# Designing a minibinder for an HTH cro/C1-type protein

The surface this binder covers is a mostly helical patch, where an exposed tryptophan and its nonpolar neighbours are flanked by arginines. It belongs to an HTH cro/C1-type domain-containing protein from Hyphomicrobiales. The binder is a three-helix miniprotein of 87 residues.

Target sequence: MEFGSRLKEWRGHRRMSQLDLAMAAGISARHLSFLETGRSTPSEGMILRLASVLDVPAREQGTLFTAAGYRPRVAARPATGLDAMPQAVAHAIRLMLDRHDPYPGLVFDHQYTVLLTNPAFQALVDATGVPFKPGENFLDGFLGAESVRSLVVNWEAAAADLVQRVRMEAWLQGPRSPLQRRLNRLVADPAVAVAIENFPATDRLPVLPIELRLGDAALSFITTLSTFGSTQDALVEGVLIESFFPADDATRRFFGQGGRDVQ

Starting binder: SLEEAERELRELAERKLKSEPGNPSVEFLEELFDASKKIFDEHKNEDPEIVREYKLWLIDLARMIIQKTGDPEKIKKFKDFIKEVLS

A model of the two together, with the target as the first chain:
Amino acid sequence: MEFGSRLKEWRGHRRMSQLDLAMAAGISARHLSFLETGRSTPSEGMILRLASVLDVPAREQGTLFTAAGYRPRVAARPATGLDAMPQAVAHAIRLMLDRHDPYPGLVFDHQYTVLLTNPAFQALVDATGVPFKPGENFLDGFLGAESVRSLVVNWEAAAADLVQRVRMEAWLQGPRSPLQRRLNRLVADPAVAVAIENFPATDRLPVLPIELRLGDAALSFITTLSTFGSTQDALVEGVLIESFFPADDATRRFFGQGGRDVQ
Amino acid sequence: SLEEAERELRELAERKLKSEPGNPSVEFLEELFDASKKIFDEHKNEDPEIVREYKLWLIDLARMIIQKTGDPEKIKKFKDFIKEVLS
């Protein structure tokens, strides 16, 4: 049981005395000293309060619970992805994804592991063989798979844009994080390196559509990234919902019913 | 410790990106570069993974600064850094 030592480490990192933390958390300095030395066991509510005062990132908060002897909510193995979220939140995510049909949508975690796809996205996967099934990694597929490079007409521009977005997310996770390591491996590919060189990072004013060739169909999408809570917090702590919207009428007709807009 | 220093680095990134979503300033990139370089310099002789991974990280930051800054002295500074690291 290492809760006390982890608590002390976080407190020291925030440059707070025991008195400072105790006052901010609404407990006595003696109680905090007992927590740090292992003489007292924190409640889950106390852990949440201390983590809030210390501004502990959500991904590190689970470690504090485990160090205090609390088990993950999934008894047999650690909860991941949507299983790690409250049931109401997971339900809302599924509803948002389903309501985006007939246009493609997917959900992935902050490592870009695909968690869910809606029927339109699954149909695209089935038709093209692109490696975006649940459990597969979206970055590995988009940047590394030949099937994706062949499908996406403007692959270089789209790849460079994706790398820039992921680079900013990797900064939030750190230089030796799994996301940063994955990005490093993927950008070592000469095709990705050339894409980055041809489309250097700049301030974005226009939206960059993703253009696909599917048989005889030329399809164009604008994508959005949706989160629960603050966008920056979700890039580190939550899941991301990527929704593909038709960028032209031909794409809308390809997926939709007739030519009338939804009222 | 390395763990503590890396935690501070992530907190720096988090604070800055919360205030300016989607478009980090040159000043933010320089702060992140300087903090990362300090960690690299302090630990490069202790852990070979630090050398490899921090070099890639610092090169990426330097390239982004070069792309966003209009200052010829900064462009030269960071180009010289990339050349030195790759040599």

All structures and binding effects described here are predicted by computation rather than measured at the bench.

At the start, binder residues Pro24, Phe28, Leu29, Leu32, Trp57, Leu61 and Met64 surround target Trp171. Binder Glu6, Glu53 and Asp60 form salt bridges with target Arg176, Arg181 and Arg167, respectively. Each trial mutates the best design so far and is compared with it.

## Helix 3 and the target's arginines

Trial 1 puts glutamate in place of Asp60, a binder residue that lies against target Arg167 and pairs with its charge. Predicted binding is essentially unchanged, so Asp60 stays. Glutamate keeps the salt bridge but not the close packing, and other contacts lapse, including the bridge from binder Glu53 to target Arg181. The extra methylene group seems to offer no advantage.

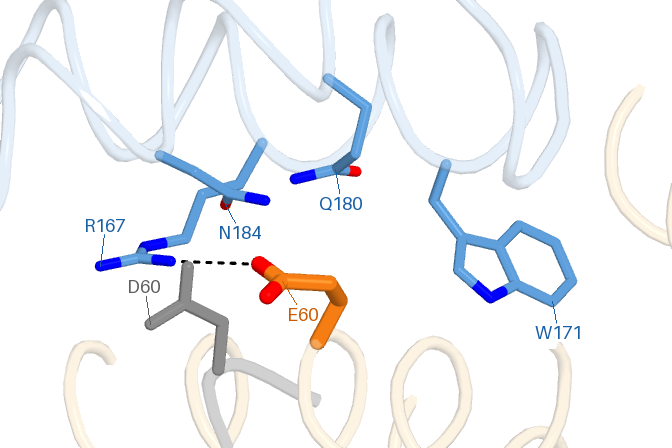
Glutamate (orange) in place of Asp60 (gray), with target Arg167, Trp171, Gln180 and Asn184 in blue. Dashes in these pictures mark polar contacts in a single prediction; the text counts only contacts that most of the models share.

Trial 2 tries aspartate in place of Glu53, which touches target Arg176 and Arg181 and forms a salt bridge with the latter. The mutation is predicted to stabilize the complex and is carried forward. Asp53 retains the bridge and the contact with Arg176, though it no longer lies along Arg181. A shorter side chain may give up less freedom in making the same charge pair.

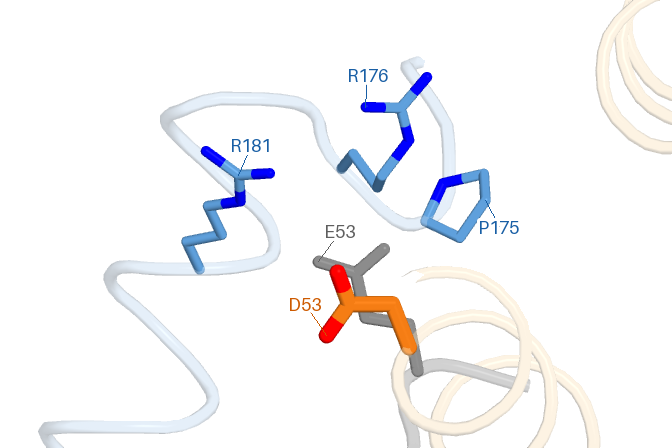
Aspartate in place of Glu53, with target Pro175, Arg176 and Arg181.

## The loop and the start of helix 1

Trial 3 introduces proline in place of Asn23, a binder loop residue that only grazes target Asp203. Predicted binding stays about level, and the asparagine remains. Pro23 makes no lasting contact with the target, and any stiffening of the loop brings no evident benefit in this design.

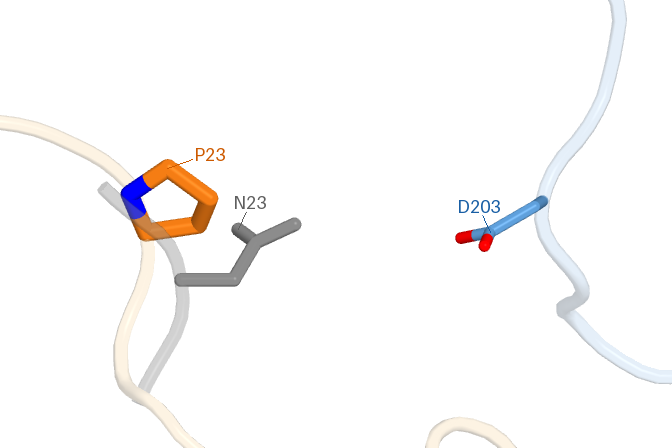
Proline in place of Asn23, with target Asp203.

Trial 4 combines tyrosine in place of Glu6 with lysine in place of Glu8. In the best design so far, Glu6 rests on target Pro175, while Glu8 has no regular partner on the target. Predicted binding is greatly reduced, and both mutations are dropped. Neither new residue engages the target, the binder shifts, and its Trp57 loses a hydrogen bond to the backbone of target Trp171. Removing acids near an arginine-rich surface may be costly, as may the bulky ring, but the effects cannot be separated.

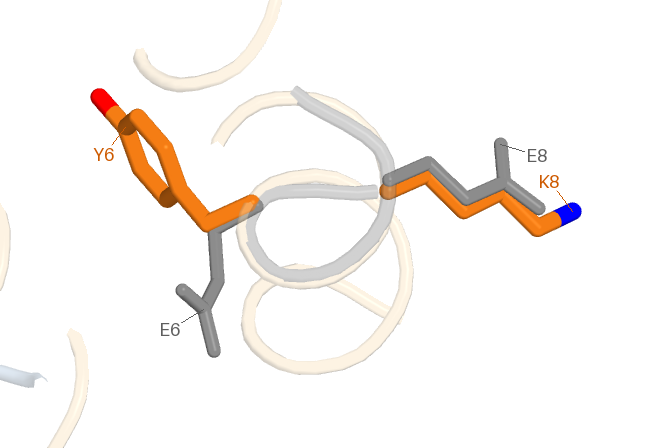
Tyrosine in place of Glu6 and lysine in place of Glu8, with the old binder superimposed on the new pose.

## Around target Arg167, Met168 and Trp171

Trial 5 puts methionine in place of Leu29 and phenylalanine in place of Arg63. Leu29 brushes target Met168, and Arg63 lies against target Arg167 despite their like charges. The pair is predicted to destabilize the complex severely and is not kept. Phe63 still touches Arg167, whereas Met29 finds no steady partner. Relieving an apparent repulsion is evidently not enough, and the contacts do not explain so large a loss.

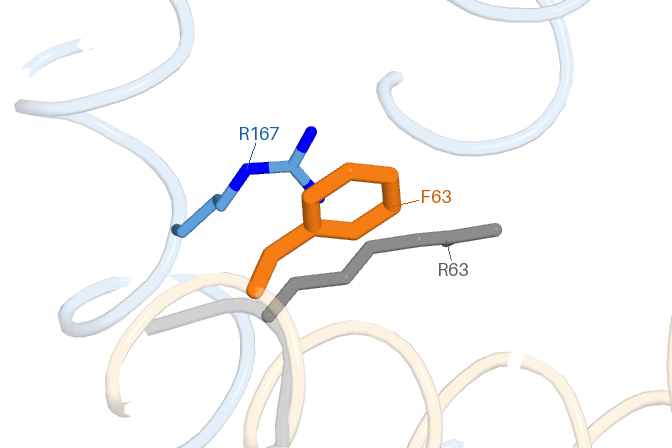
Phenylalanine in place of Arg63, with target Arg167.

Trial 6 tests glycine in place of Ala13 together with phenylalanine in place of Gln67. Ala13 touches target Trp171, while Gln67 hydrogen-bonds to target Arg167 and contacts target Ala201. These mutations are predicted to diminish binding sharply and are discarded. The binder can no longer be placed reliably, so its new contacts are unknown. Glycine may loosen helix 1, and phenylalanine cannot supply glutamine's side-chain hydrogen bond; either could contribute.

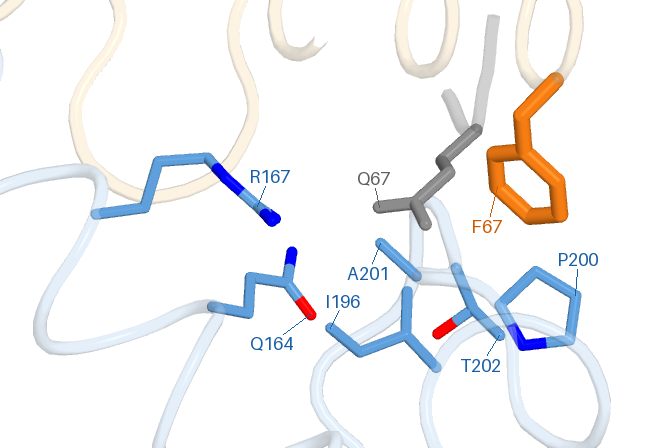
Phenylalanine in place of Gln67, with target Gln164, Arg167, Ile196, Pro200, Ala201 and Thr202.

Trial 7 places arginine in place of Leu29, the helix 2 residue in faint contact with target Met168. Predicted binding is much the same, and leucine is retained. Arg29, like the earlier methionine, has no consistent target contact. This tolerance hints that the loss in trial 5 comes from position 63, although that mutation is not tested alone.

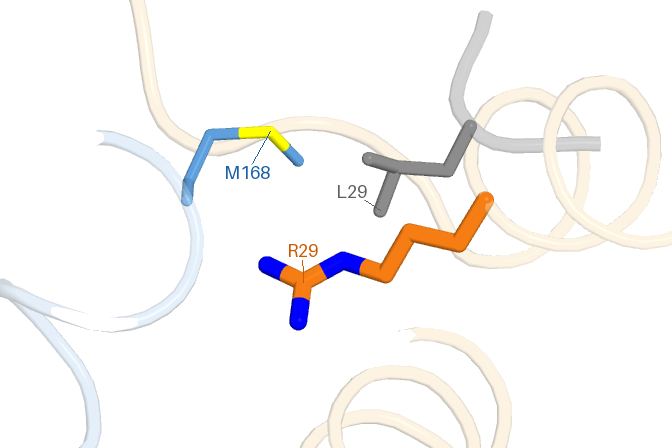
Arginine in place of Leu29, with target Met168.

Trial 8 uses methionine in place of Leu9, which sits against target Trp171. Predicted binding is reduced, so Leu9 stays. Met9 reaches the same tryptophan, and binder Gln67 even gains a main-chain hydrogen bond with target Ala201. The contacts therefore leave the result unexplained, though branched leucine may fit more snugly than flexible methionine.

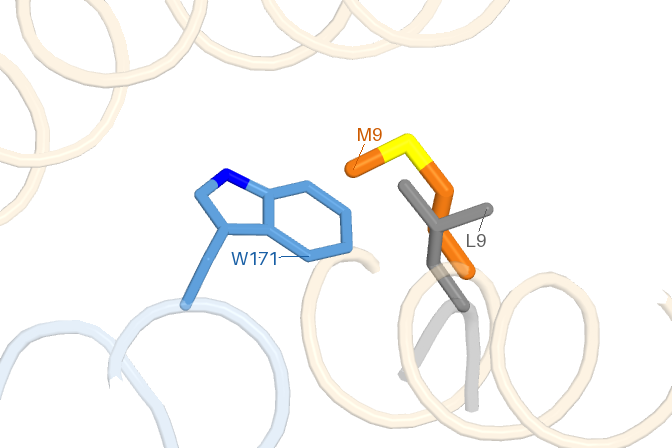
Methionine in place of Leu9, with target Trp171.

Trial 9 puts serine in place of Tyr54 and phenylalanine in place of Trp57. Tyr54 leans on target Pro175. Trp57 spans target Trp171, Gly174, Pro175 and Gln180, and donates a hydrogen bond to the backbone of Trp171. The combination is predicted to destabilize the complex greatly and is set aside. No dependable bound arrangement emerges. A plausible cause is the simultaneous shrinking of neighbouring aromatic residues over Pro175, but neither mutation can be blamed individually.

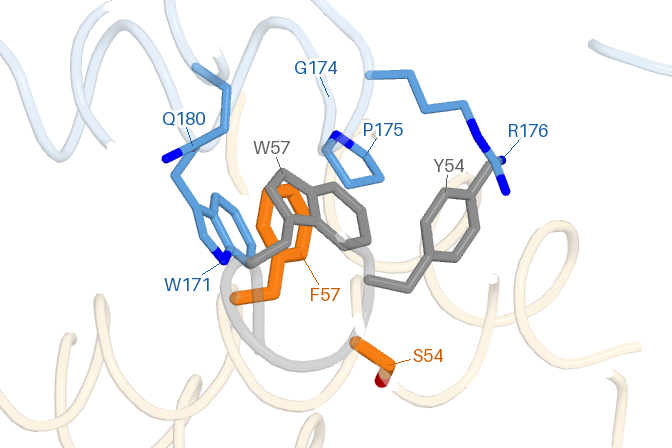
Serine in place of Tyr54 and phenylalanine in place of Trp57, with target Trp171, Gly174, Pro175, Arg176 and Gln180.

Trial 10 brings leucine in place of Ala13 and tyrosine in place of Leu61, both of which contact target Trp171. Predicted binding is much reduced, and neither mutation is adopted. The larger residues still touch Trp171, but the binder moves: its Leu9 and Arg10 leave that ring while its Leu29 meets it. The added bulk probably crowds the space around the tryptophan.

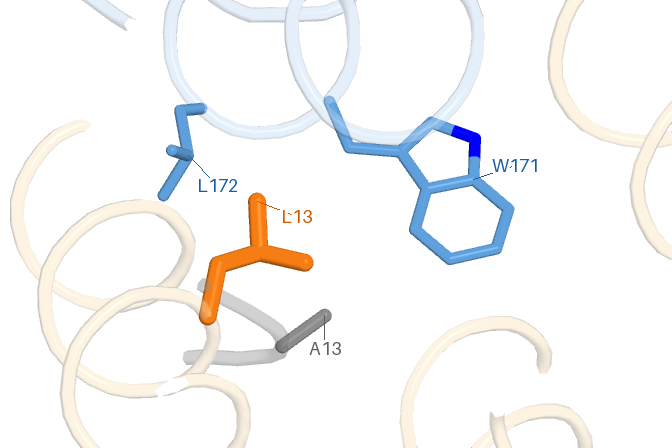
Leucine in place of Ala13, with target Trp171 and Leu172.

## The middle of helix 1

Trial 11 reverses charges, with lysine in place of Glu11 and lysine in place of Glu14. Glu11 makes no sustained target contact, and Glu14 lies near the similarly charged target Glu237. The pair is predicted to boost binding, and both lysines are carried forward. Lys14 now rests against target Leu172, Lys11 remains without a target partner, and binder Ala13 loses touch with target Trp171. Relief of repulsion at position 14 is a likely explanation, although position 11 may also help through overall charge.

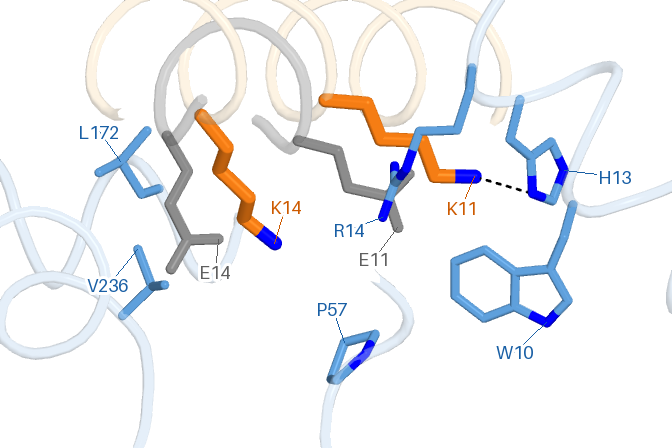
Lysines in place of Glu11 and Glu14, with target Trp10, His13, Arg14, Pro57, Leu172 and Val236.

## The loop and the far end of helix 3

Trial 12 pairs proline in place of Asn23 with leucine in place of Met64. Asn23 now has no stable target contact, while Met64 touches target Arg167, Met168 and Trp171. Predicted binding is improved, making this the best design so far. Pro23 meets target Asp203, and Leu64 keeps the contacts with Arg167 and Trp171. The binder also resettles, bringing its Leu2 and Glu6 to target Arg176, the latter in a salt bridge, and moving its Leu9 from target Trp171 to Pro175. Since proline alone makes little difference in trial 3, the compact leucine may drive the gain, but proline could matter in this new setting.

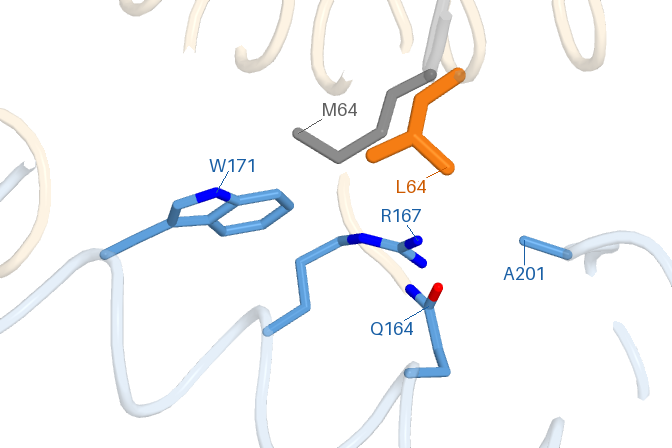
Leucine in place of Met64, with the old binder superimposed on the new pose beside target Gln164, Arg167, Trp171 and Ala201.

## Around the target's Gly174 and Pro175 loop

Trial 13 puts tyrosine in place of Lys18 and valine in place of Trp57. Lys18 just reaches target Gln232, and Trp57 covers target Trp171, Gly174, Pro175 and Gln180. Predicted binding is about unchanged, so neither mutation is kept. Val57 holds on to Pro175 and Gln180 only, while Tyr18 contacts target Thr231 and binder Leu17 gains target Met168. These additions may offset the missing ring. Tryptophan at position 57 thus appears replaceable, at least with Tyr18 and Tyr54 present.

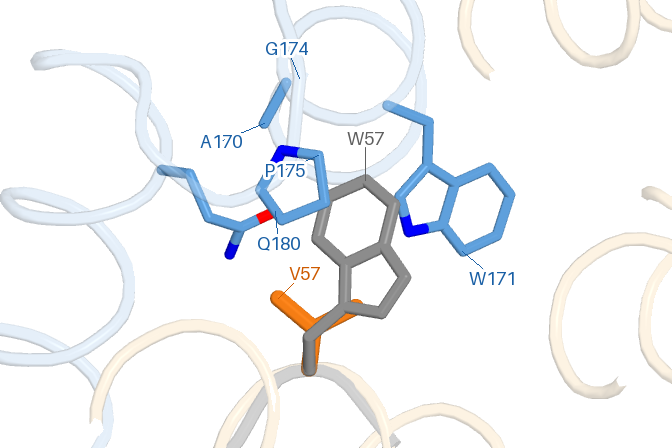
Valine in place of Trp57, with target Ala170, Trp171, Gly174, Pro175 and Gln180.

Trial 14 tries proline in place of Arg10 and threonine in place of Ile50. Arg10 lies along target Leu172 and Gln173, and Ile50 skims target Arg176. The mutations are predicted to diminish binding and are left behind. Pro10 keeps only the Leu172 contact, and Thr50 remains marginal. The binder shifts, regaining hydrogen bonding between its Trp57 and target Trp171 but losing the contacts its Leu2, Leu9 and Pro23 acquire in trial 12. Proline may distort helix 1, although a cost from threonine cannot be excluded.

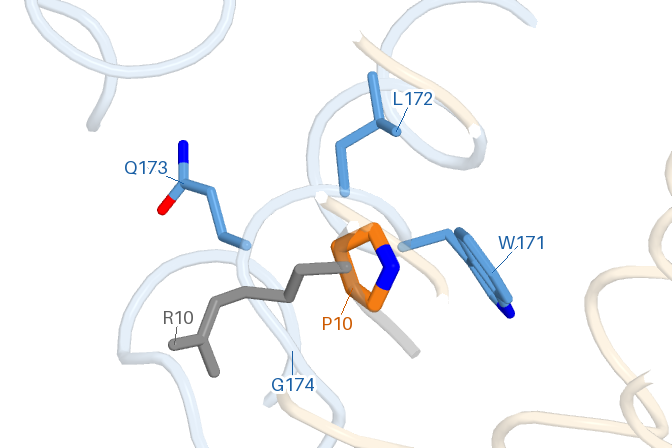
Proline in place of Arg10, with target Trp171, Leu172, Gln173 and Gly174.

## The whole interface

The best design overall comes from trial 12 and differs from the start by Lys11, Lys14, Pro23, Asp53 and Leu64.

Final binder: SLEEAERELRKLAKRKLKSEPGPPSVEFLEELFDASKKIFDEHKNEDPEIVRDYKLWLIDLARLIIQKTGDPEKIKKFKDFIKEVLS

Its predicted binding is greatly improved over the start, and its interface is modelled with confidence. In this model, binder Lys14, Glu49 and Lys68 form salt bridges with target Asp233, Arg181 and Asp203, respectively.

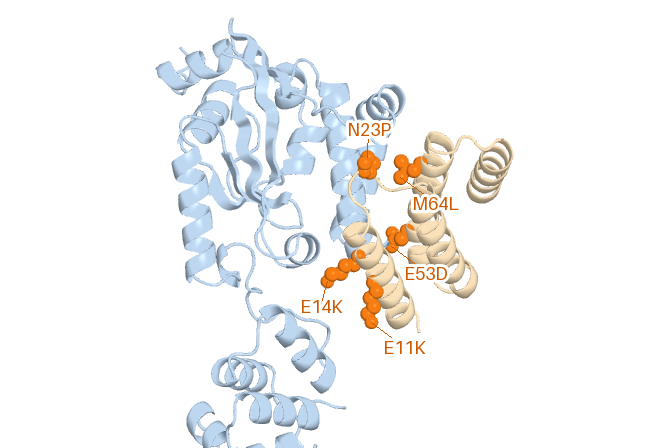
The final complex, with the target in pale blue, the binder in pale orange and the side chains that differ from the start as orange spheres.

The predictions favor a close-fitting nonpolar pocket for target Trp171, built from binder Ala13, Pro24, Phe28, Leu32, Leu61 and Leu64, with more latitude at position 29. They favor covering target Pro175 with binder Leu9, Tyr54 and a hydrophobic residue at 57. Around this core they favor complementary charge: acids at binder positions 6, 53 and 60 facing the target's arginines, with aspartate preferred at 53, and lysines at 11 and 14, the latter near the target's acidic residues.

The predictions disfavor methionine at binder position 9. On the less direct evidence of paired mutations, they also argue against glycine or proline within helix 1, enlarging positions 13 and 61 together, shrinking 54 and 57 together, and putting aromatic rings in place of Glu6, Arg63 or Gln67.